# Designing an antibody Fv against a Campylobacter SMI1 / KNR4 family protein

Target sequence: MEWKYVKNTTIDRILEVEKQYNIKLPEDLKQCILSYNNGRPSYNIFDTQKTKNRTIKKLLSYNKEDKENIFTFANIIGEENKNCFPIAIDEFGNFICLQDNKIVLWLHETASVEFIANSFNEFLELLHK

Starting Fv, with each chain numbered sequentially: VH: EVQLVESGGGLIQPGGSLRLSCAASGLTISKYYMHWVRQAPGKGLEWVSVLDLVGTQNYADSVKGRFTISRNNSKNTLYLQMNSLRAEDTAIYYCARQVDSYLHSWGQGTLVTVSS VL: DIQMTQSPSSVSASVGDRVTITCRASQGIYSRLAWYQQKPGKAPQLLIYAASNLASGVPPRFSGSGSGTDFTLTITSLQPEDFASYYCQQISYSPIATFGGGTKVEIK

Folding the sequences together gives this model.
Amino acid sequence: MEWKYVKNTTIDRILEVEKQYNIKLPEDLKQCILSYNNGRPSYNIFDTQKTKNRTIKKLLSYNKEDKENIFTFANIIGEENKNCFPIAIDEFGNFICLQDNKIVLWLHETASVEFIANSFNEFLELLHK
Amino acid sequence: EVQLVESGGGLIQPGGSLRLSCAASGLTISKYYMHWVRQAPGKGLEWVSVLDLVGTQNYADSVKGRFTISRNNSKNTLYLQMNSLRAEDTAIYYCARQVDSYLHSWGQGTLVTVSS
Amino acid sequence: DIQMTQSPSSVSASVGDRVTITCRASQGIYSRLAWYQQKPGKAPQLLIYAASNLASGVPPRFSGSGSGTDFTLTITSLQPEDFASYYCQQISYSPIATFGGGTKVEIK
Repeated sequence: MEWKYVKNTTIDRILEVEKQYNIKLPEDLKQCILSYNNGRPSYNIFDTQKTKNRTIKKLLSYNKEDKENIFTFANIIGEENKNCFPIAIDEFGNFICLQDNKIVLWLHETASVEFIANSFNEFLELLHK
Repeated sequence: EVQLVESGGGLIQPGGSLRLSCAASGLTISKYYMHWVRQAPGKGLEWVSVLDLVGTQNYADSVKGRFTISRNNSKNTLYLQMNSLRAEDTAIYYCARQVDSYLHSWGQGTLVTVSS
Repeated sequence: DIQMTQSPSSVSASVGDRVTITCRASQGIYSRLAWYQQKPGKAPQLLIYAASNLASGVPPRFSGSGSGTDFTLTITSLQPEDFASYYCQQISYSPIATFGGGTKVEIK
């Protein structure tokens, strides 16, 4: 798995997000953010429980200065679904989210979710091309 | 009750400029990819432009450098600034809201006529 | 850019007829294809999404099939309100949408 367009972040920026949104991020996710923040994975296709051939475009950035960042999208989703925290985006404006320590696809038009994986590392293992 | 209402169309001479507006109600446009699609009289649908969630713009080759898509979030309004208009830009212009890979909600359209 | 080739460009048909419209993508798009119906003087309306799923309120005489590059819209028993133009559309690998050329379904 290669990651492109990584913009490094810091543990302090991750802690700021946890504090601001009152959330505890899983350790496997935090390790990926520290290594590959804002990154686009080379294997980017996955299935959900309901649909096939969904995509991940990139991880959202933990840096406020980056365009597709946590702060912009967490506020948008929080207004519609307080139980979903966005961690990545697809090419269509859907979000890959953390919900109850699981990974789900959030479809904001219907405010519905589709299950992907039980952990972030499991999600990464599902990615293919 | 989602509504998209286009306005700003009219008759203009070649080389002129117009700004189209798409006022939205029942949805917050900054939460969706928003598109402009046009249809020349008697012709098919032609995609014009899209604005993504963070303001990144994409354009059809036929309008690049002449048209600019934008939005004003406080007015919940999408815009299309059209400069250097040509006769082939004559069309009904629709705004549309994207859901997944498809355009779910459409406005009624506004007519732009470019003629000497 | 992905090109969408739609055929036929028009069809004359009678009430009760079966009508088939095809759409071909220049490269694989999985099932990321929508069909729209447009009545004269009206905006397009979503008919089918994800190649085969009927949009809300669409009667079951409409069906869509296909995946990859080749897609079909079928009307199994044409009704008077079905005389309209139909368009396929895709968004797949970029935020750019492309439409097929359209099919006008006319009364014979």

All structures and binding effects described here come from prediction, not from experiment.

## Round 1

What does heavy-chain L53Q do in CDR-H2?

Result: The variant is expected to be a stronger binder and becomes the current lead. Leu53 lies against target Phe73 and Phe95. Glutamine keeps Phe73, gives up Phe95 and hydrogen-bonds to the backbone of target Gly93. That bond, impossible for a leucine side chain, probably explains the gain.

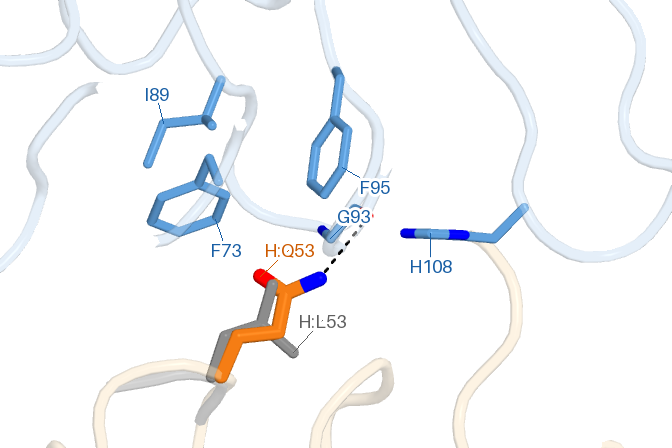
Heavy-chain L53Q near target Phe73, Gly93 and Phe95, with the old side chain gray, the new one orange and target residues blue. In every panel, a dashed line is a polar contact in that particular model; the discussion ignores those that don't recur across predictions.

## Round 2

How does light-chain Y30D fare in CDR-L1?

Result: The calculation strongly disfavors it. Both side chains contact target Asn53, so no lost partner explains the drop. A small, charged aspartate may cover this surface less well than an aromatic ring.

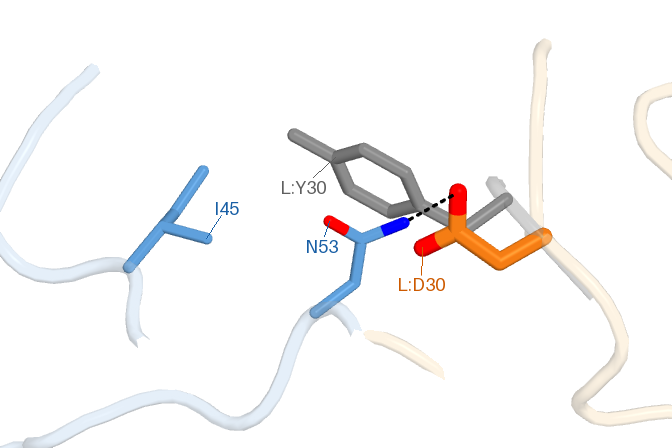
Light-chain Y30D beside target Ile45 and Asn53.

## Round 3

What happens when heavy-chain Y33R joins light-chain I91V/S92Y?

Result: A much weaker binder is expected, with no reliable placement on the target. In the current lead, heavy-chain Tyr33 covers target Glu91, Phe92 and Gly93, while light-chain Ile91 meets Phe92 and Ser92 grazes it. Reshaping three neighbors of one ring may spoil the fit, but no single mutation can be blamed.

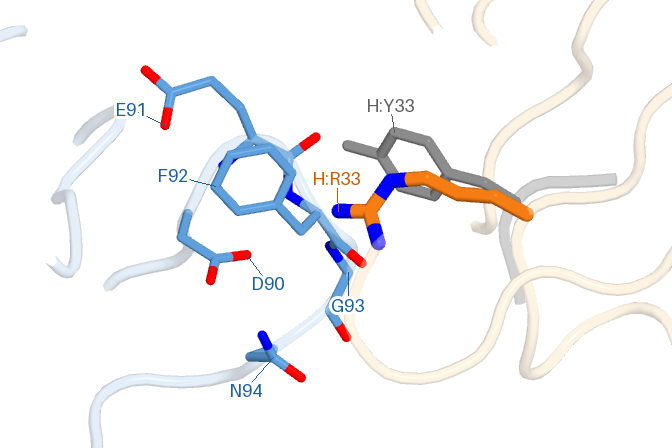
Heavy-chain Y33R, overlaid on the earlier design's pose, with target Glu91, Phe92 and Gly93.

## Round 4

What is the effect of heavy-chain Q98M in CDR-H3?

Result: It is heavily disfavored by the calculation, and the binding pose becomes uncertain. Gln98 only brushes target Glu91 and Phe92, which hardly accounts for this. Its amide may support the loop's shape through hydrogen bonds that methionine cannot replace.

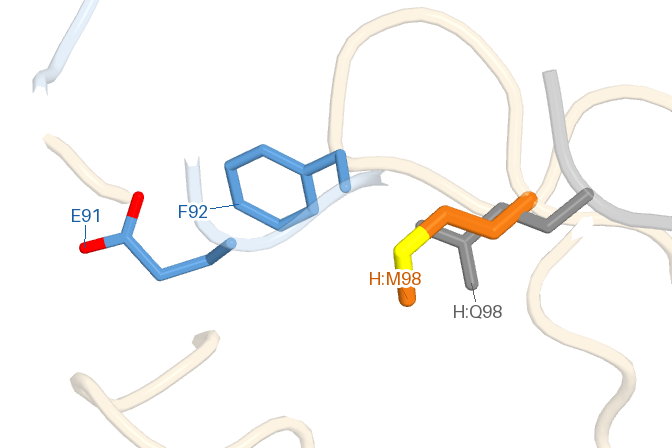
Heavy-chain Q98M near target Glu91 and Phe92.

## Round 5

How does heavy-chain Q53L/Q98L/D100S compare with the current lead?

Result: This variant is expected to be a far weaker binder and has no dependable pose. It removes the Gln53 side chain that bonds to target Gly93 and again makes position 98 hydrophobic. It also removes Asp100, which forms a salt bridge with target Arg54 and a hydrogen bond with Asn94. Any of these could contribute.

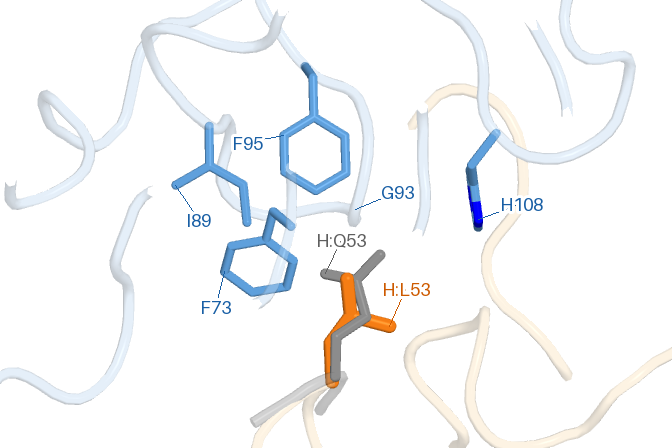
Heavy-chain Q53L among target Phe73, Gly93 and Phe95.

## Round 6

What follows from heavy-chain Y33L/Q53E/S101T?

Result: The calculation strongly disfavors the set and cannot settle on a placement. Tyr33 and Ser101 both contact target Phe92 in the current lead. Glutamate resembles Gln53 in shape but cannot donate a hydrogen bond to target Gly93, and it adds negative charge near an acidic surface. It is a plausible cause, though not an isolated one.

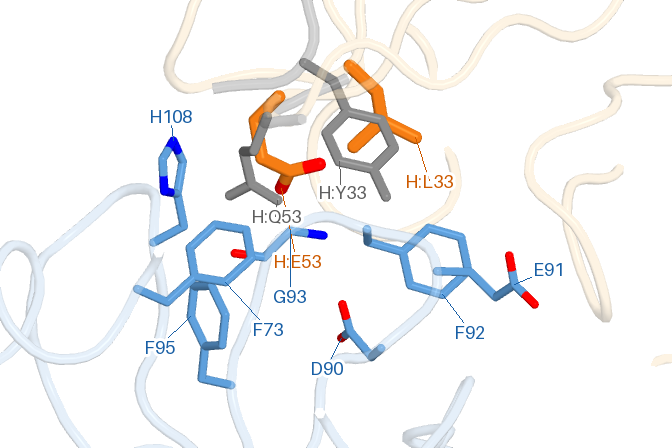
Heavy-chain Y33L/Q53E with target Phe73, Glu91, Phe92 and Gly93.

## Round 7

What comes of pairing heavy-chain Q53W/D100N with light-chain I91K?

Result: Expect a much weaker binder, again without a trustworthy pose. Tryptophan may crowd the space between target Phe73 and Gly93, asparagine lacks the charge to pair with target Arg54, and lysine replaces a hydrophobic neighbor of target Phe92. Their separate costs are unknown.

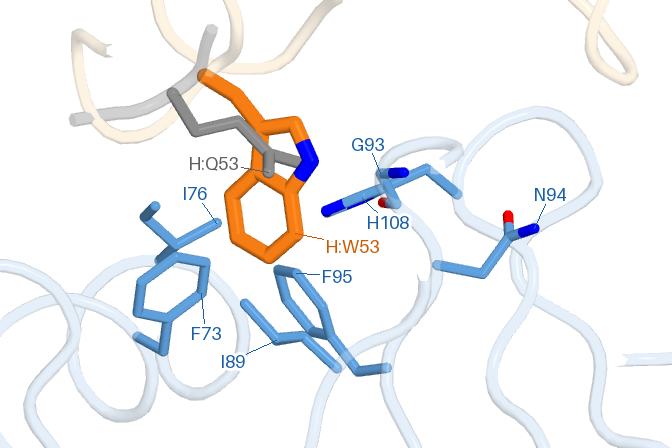
Heavy-chain Q53W, overlaid on the earlier design's pose, near target Phe73, Ile76 and Gly93.

## Round 8

What does heavy-chain S101T do alone?

Result: The calculation favors it, and it becomes the current lead. Like serine, threonine sits against target Phe92, and its extra methyl may improve the fit. Heavy-chain Gln53 also gains contact with target Ile76, although Asp100 now lies near the like-charged target Asp90. The loss in round 6 thus probably came from the accompanying mutations.

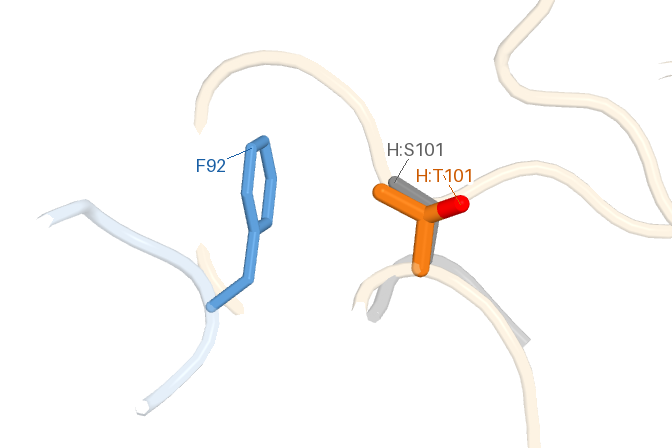
Heavy-chain S101T beside target Phe92.

## Round 9

How does heavy-chain T56D fare in CDR-H2?

Result: Predicted binding is about the same, so Thr56 stays. Its hydrogen bond to target Lys67 becomes a salt bridge, but the aspartate also sits near target Glu68. Attraction and repulsion may cancel.

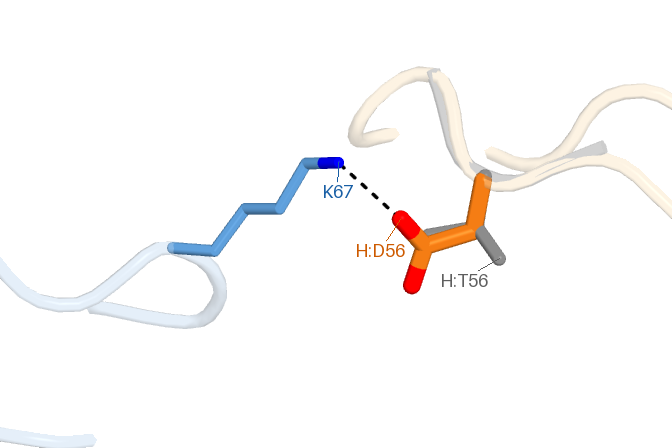
Heavy-chain T56D beside target Lys67.

## Round 10

What happens with heavy-chain S30W/H104L plus light-chain Y93G?

Result: A stronger binder is expected, and all three mutations enter the current lead. Heavy-chain Ser30 only skims target Ile76, whereas tryptophan rests against both Asn75 and Ile76 in a helix. Leu104 keeps the contact with target Glu109 but loses histidine's hydrogen bond. Light-chain position 93 stays marginal, grazing target Glu91 and now Phe92. Tryptophan's broad surface is an appealing explanation, but the credit cannot be divided.

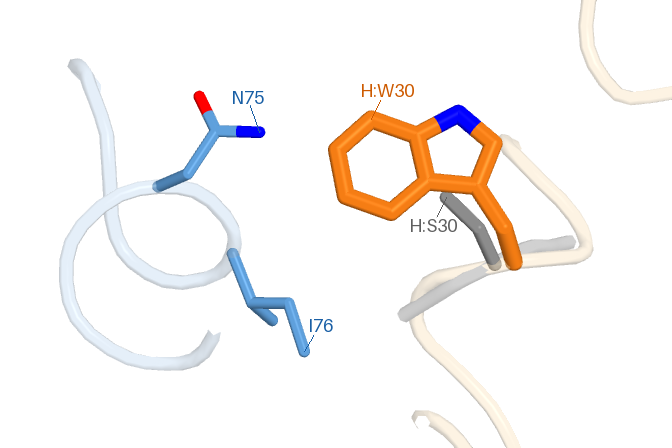
Heavy-chain S30W beside target Asn75 and Ile76.

## Round 11

What is the effect of heavy-chain Y33L with light-chain S31T/S92D?

Result: The calculation has no clear preference, and the current lead stays. Heavy-chain Leu33 loses target Phe92 and only brushes Glu91 and Gly93. Light-chain position 31 has no lasting target contact either way, and position 92 still grazes Phe92. Heavy-chain Gln53 loses its Gly93 bond, and light-chain Ile91 its Phe92 contact. The contacts do not explain the even outcome, which suggests that neither Tyr33 nor that bond is indispensable here.

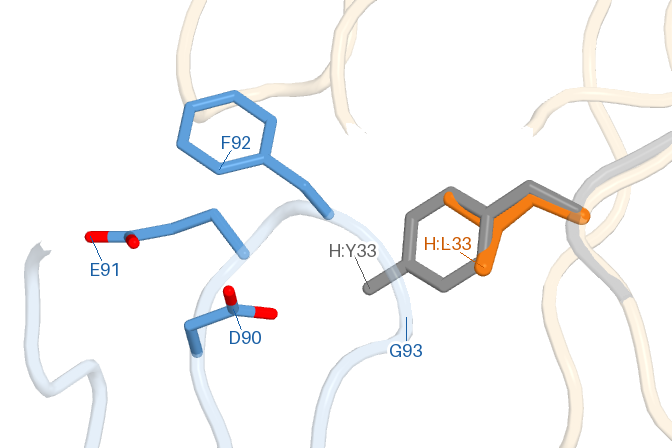
Heavy-chain Y33L near target Glu91, Phe92 and Gly93.

## Round 12

What does light-chain S92D do by itself?

Result: Little change in binding is expected, and it is not kept. Both residues lie at the fringe of target Phe92. Light-chain Ile91 again loses contact with that ring, so S92D probably caused the same loss in round 11.

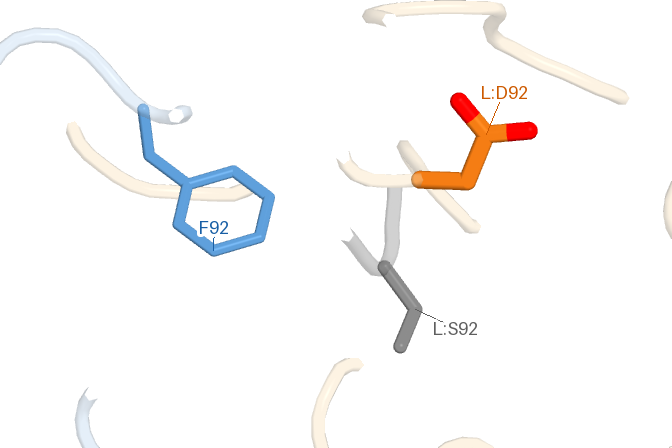
Light-chain S92D near target Phe92.

## Round 13

How does heavy-chain N58R compare in CDR-H2?

Result: It is neither favored nor disfavored by the calculation, so Asn58 remains. Neither side chain holds a contact with the target, and the added charge apparently finds no partner.

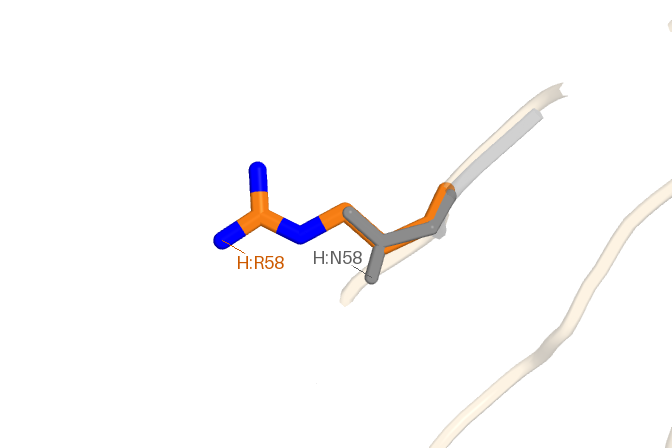
Heavy-chain N58R, with no target residue close enough to draw.

## Round 14

What follows from light-chain R32H in CDR-L1?

Result: The variant is expected to be a weaker binder, so Arg32 stays. Arginine lies against target Phe92 and hydrogen-bonds to the backbone of target Asn53. The shorter histidine keeps only Phe92. Light-chain Tyr30 gains contact with target Ile45, apparently too little to compensate.

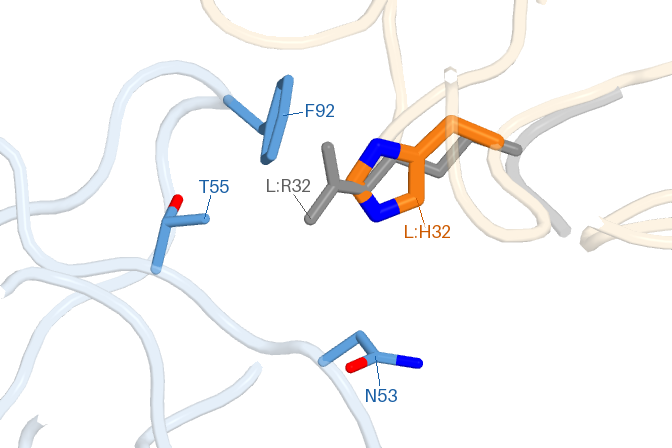
Light-chain R32H with target Asn53, Thr55 and Phe92.

## What this target wants from a binder

The best design, from round 10, carries heavy-chain S30W/L53Q/S101T/H104L and light-chain Y93G. It is expected to be a much stronger binder than the start, and its interface is predicted with confidence.

Final sequence: VH: EVQLVESGGGLIQPGGSLRLSCAASGLTIWKYYMHWVRQAPGKGLEWVSVLDQVGTQNYADSVKGRFTISRNNSKNTLYLQMNSLRAEDTAIYYCARQVDTYLLSWGQGTLVTVSS VL: DIQMTQSPSSVSASVGDRVTITCRASQGIYSRLAWYQQKPGKAPQLLIYAASNLASGVPPRFSGSGSGTDFTLTITSLQPEDFASYYCQQISGSPIATFGGGTKVEIK

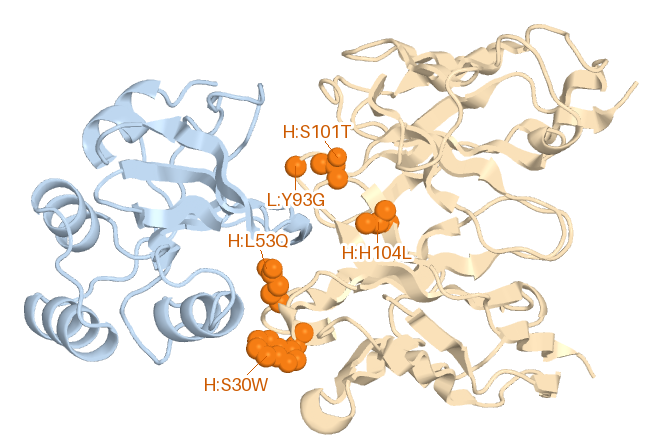
The final complex, with the target pale blue, the binder pale orange and the mutated side chains as orange spheres.

The predictions favor surrounding target Phe92 with heavy-chain Thr101 and Tyr33 and light-chain Ile91 and Arg32, although Tyr33 appears replaceable by leucine. They also favor long hydrogen-bond donors that reach the target backbone: heavy-chain Gln53 to Gly93 and light-chain Arg32 to Asn53. Light-chain Tyr30 and heavy-chain Gln98 are preferred over the replacements tried. Heavy-chain Trp30 supplies an aromatic face for target Asn75 and Ile76, though it was favored only within a group.

The modelled interface also holds three salt bridges, none tested alone: heavy-chain Lys31, Arg97 and Asp100 pair with target Glu80, Glu109 and Arg54, respectively.

The predictions argue against aspartate at light-chain 30, histidine at light-chain 32 and methionine at heavy-chain 98. They show no benefit from adding charge between opposing charges, as at heavy-chain 56, or away from the target, as at heavy-chain 58.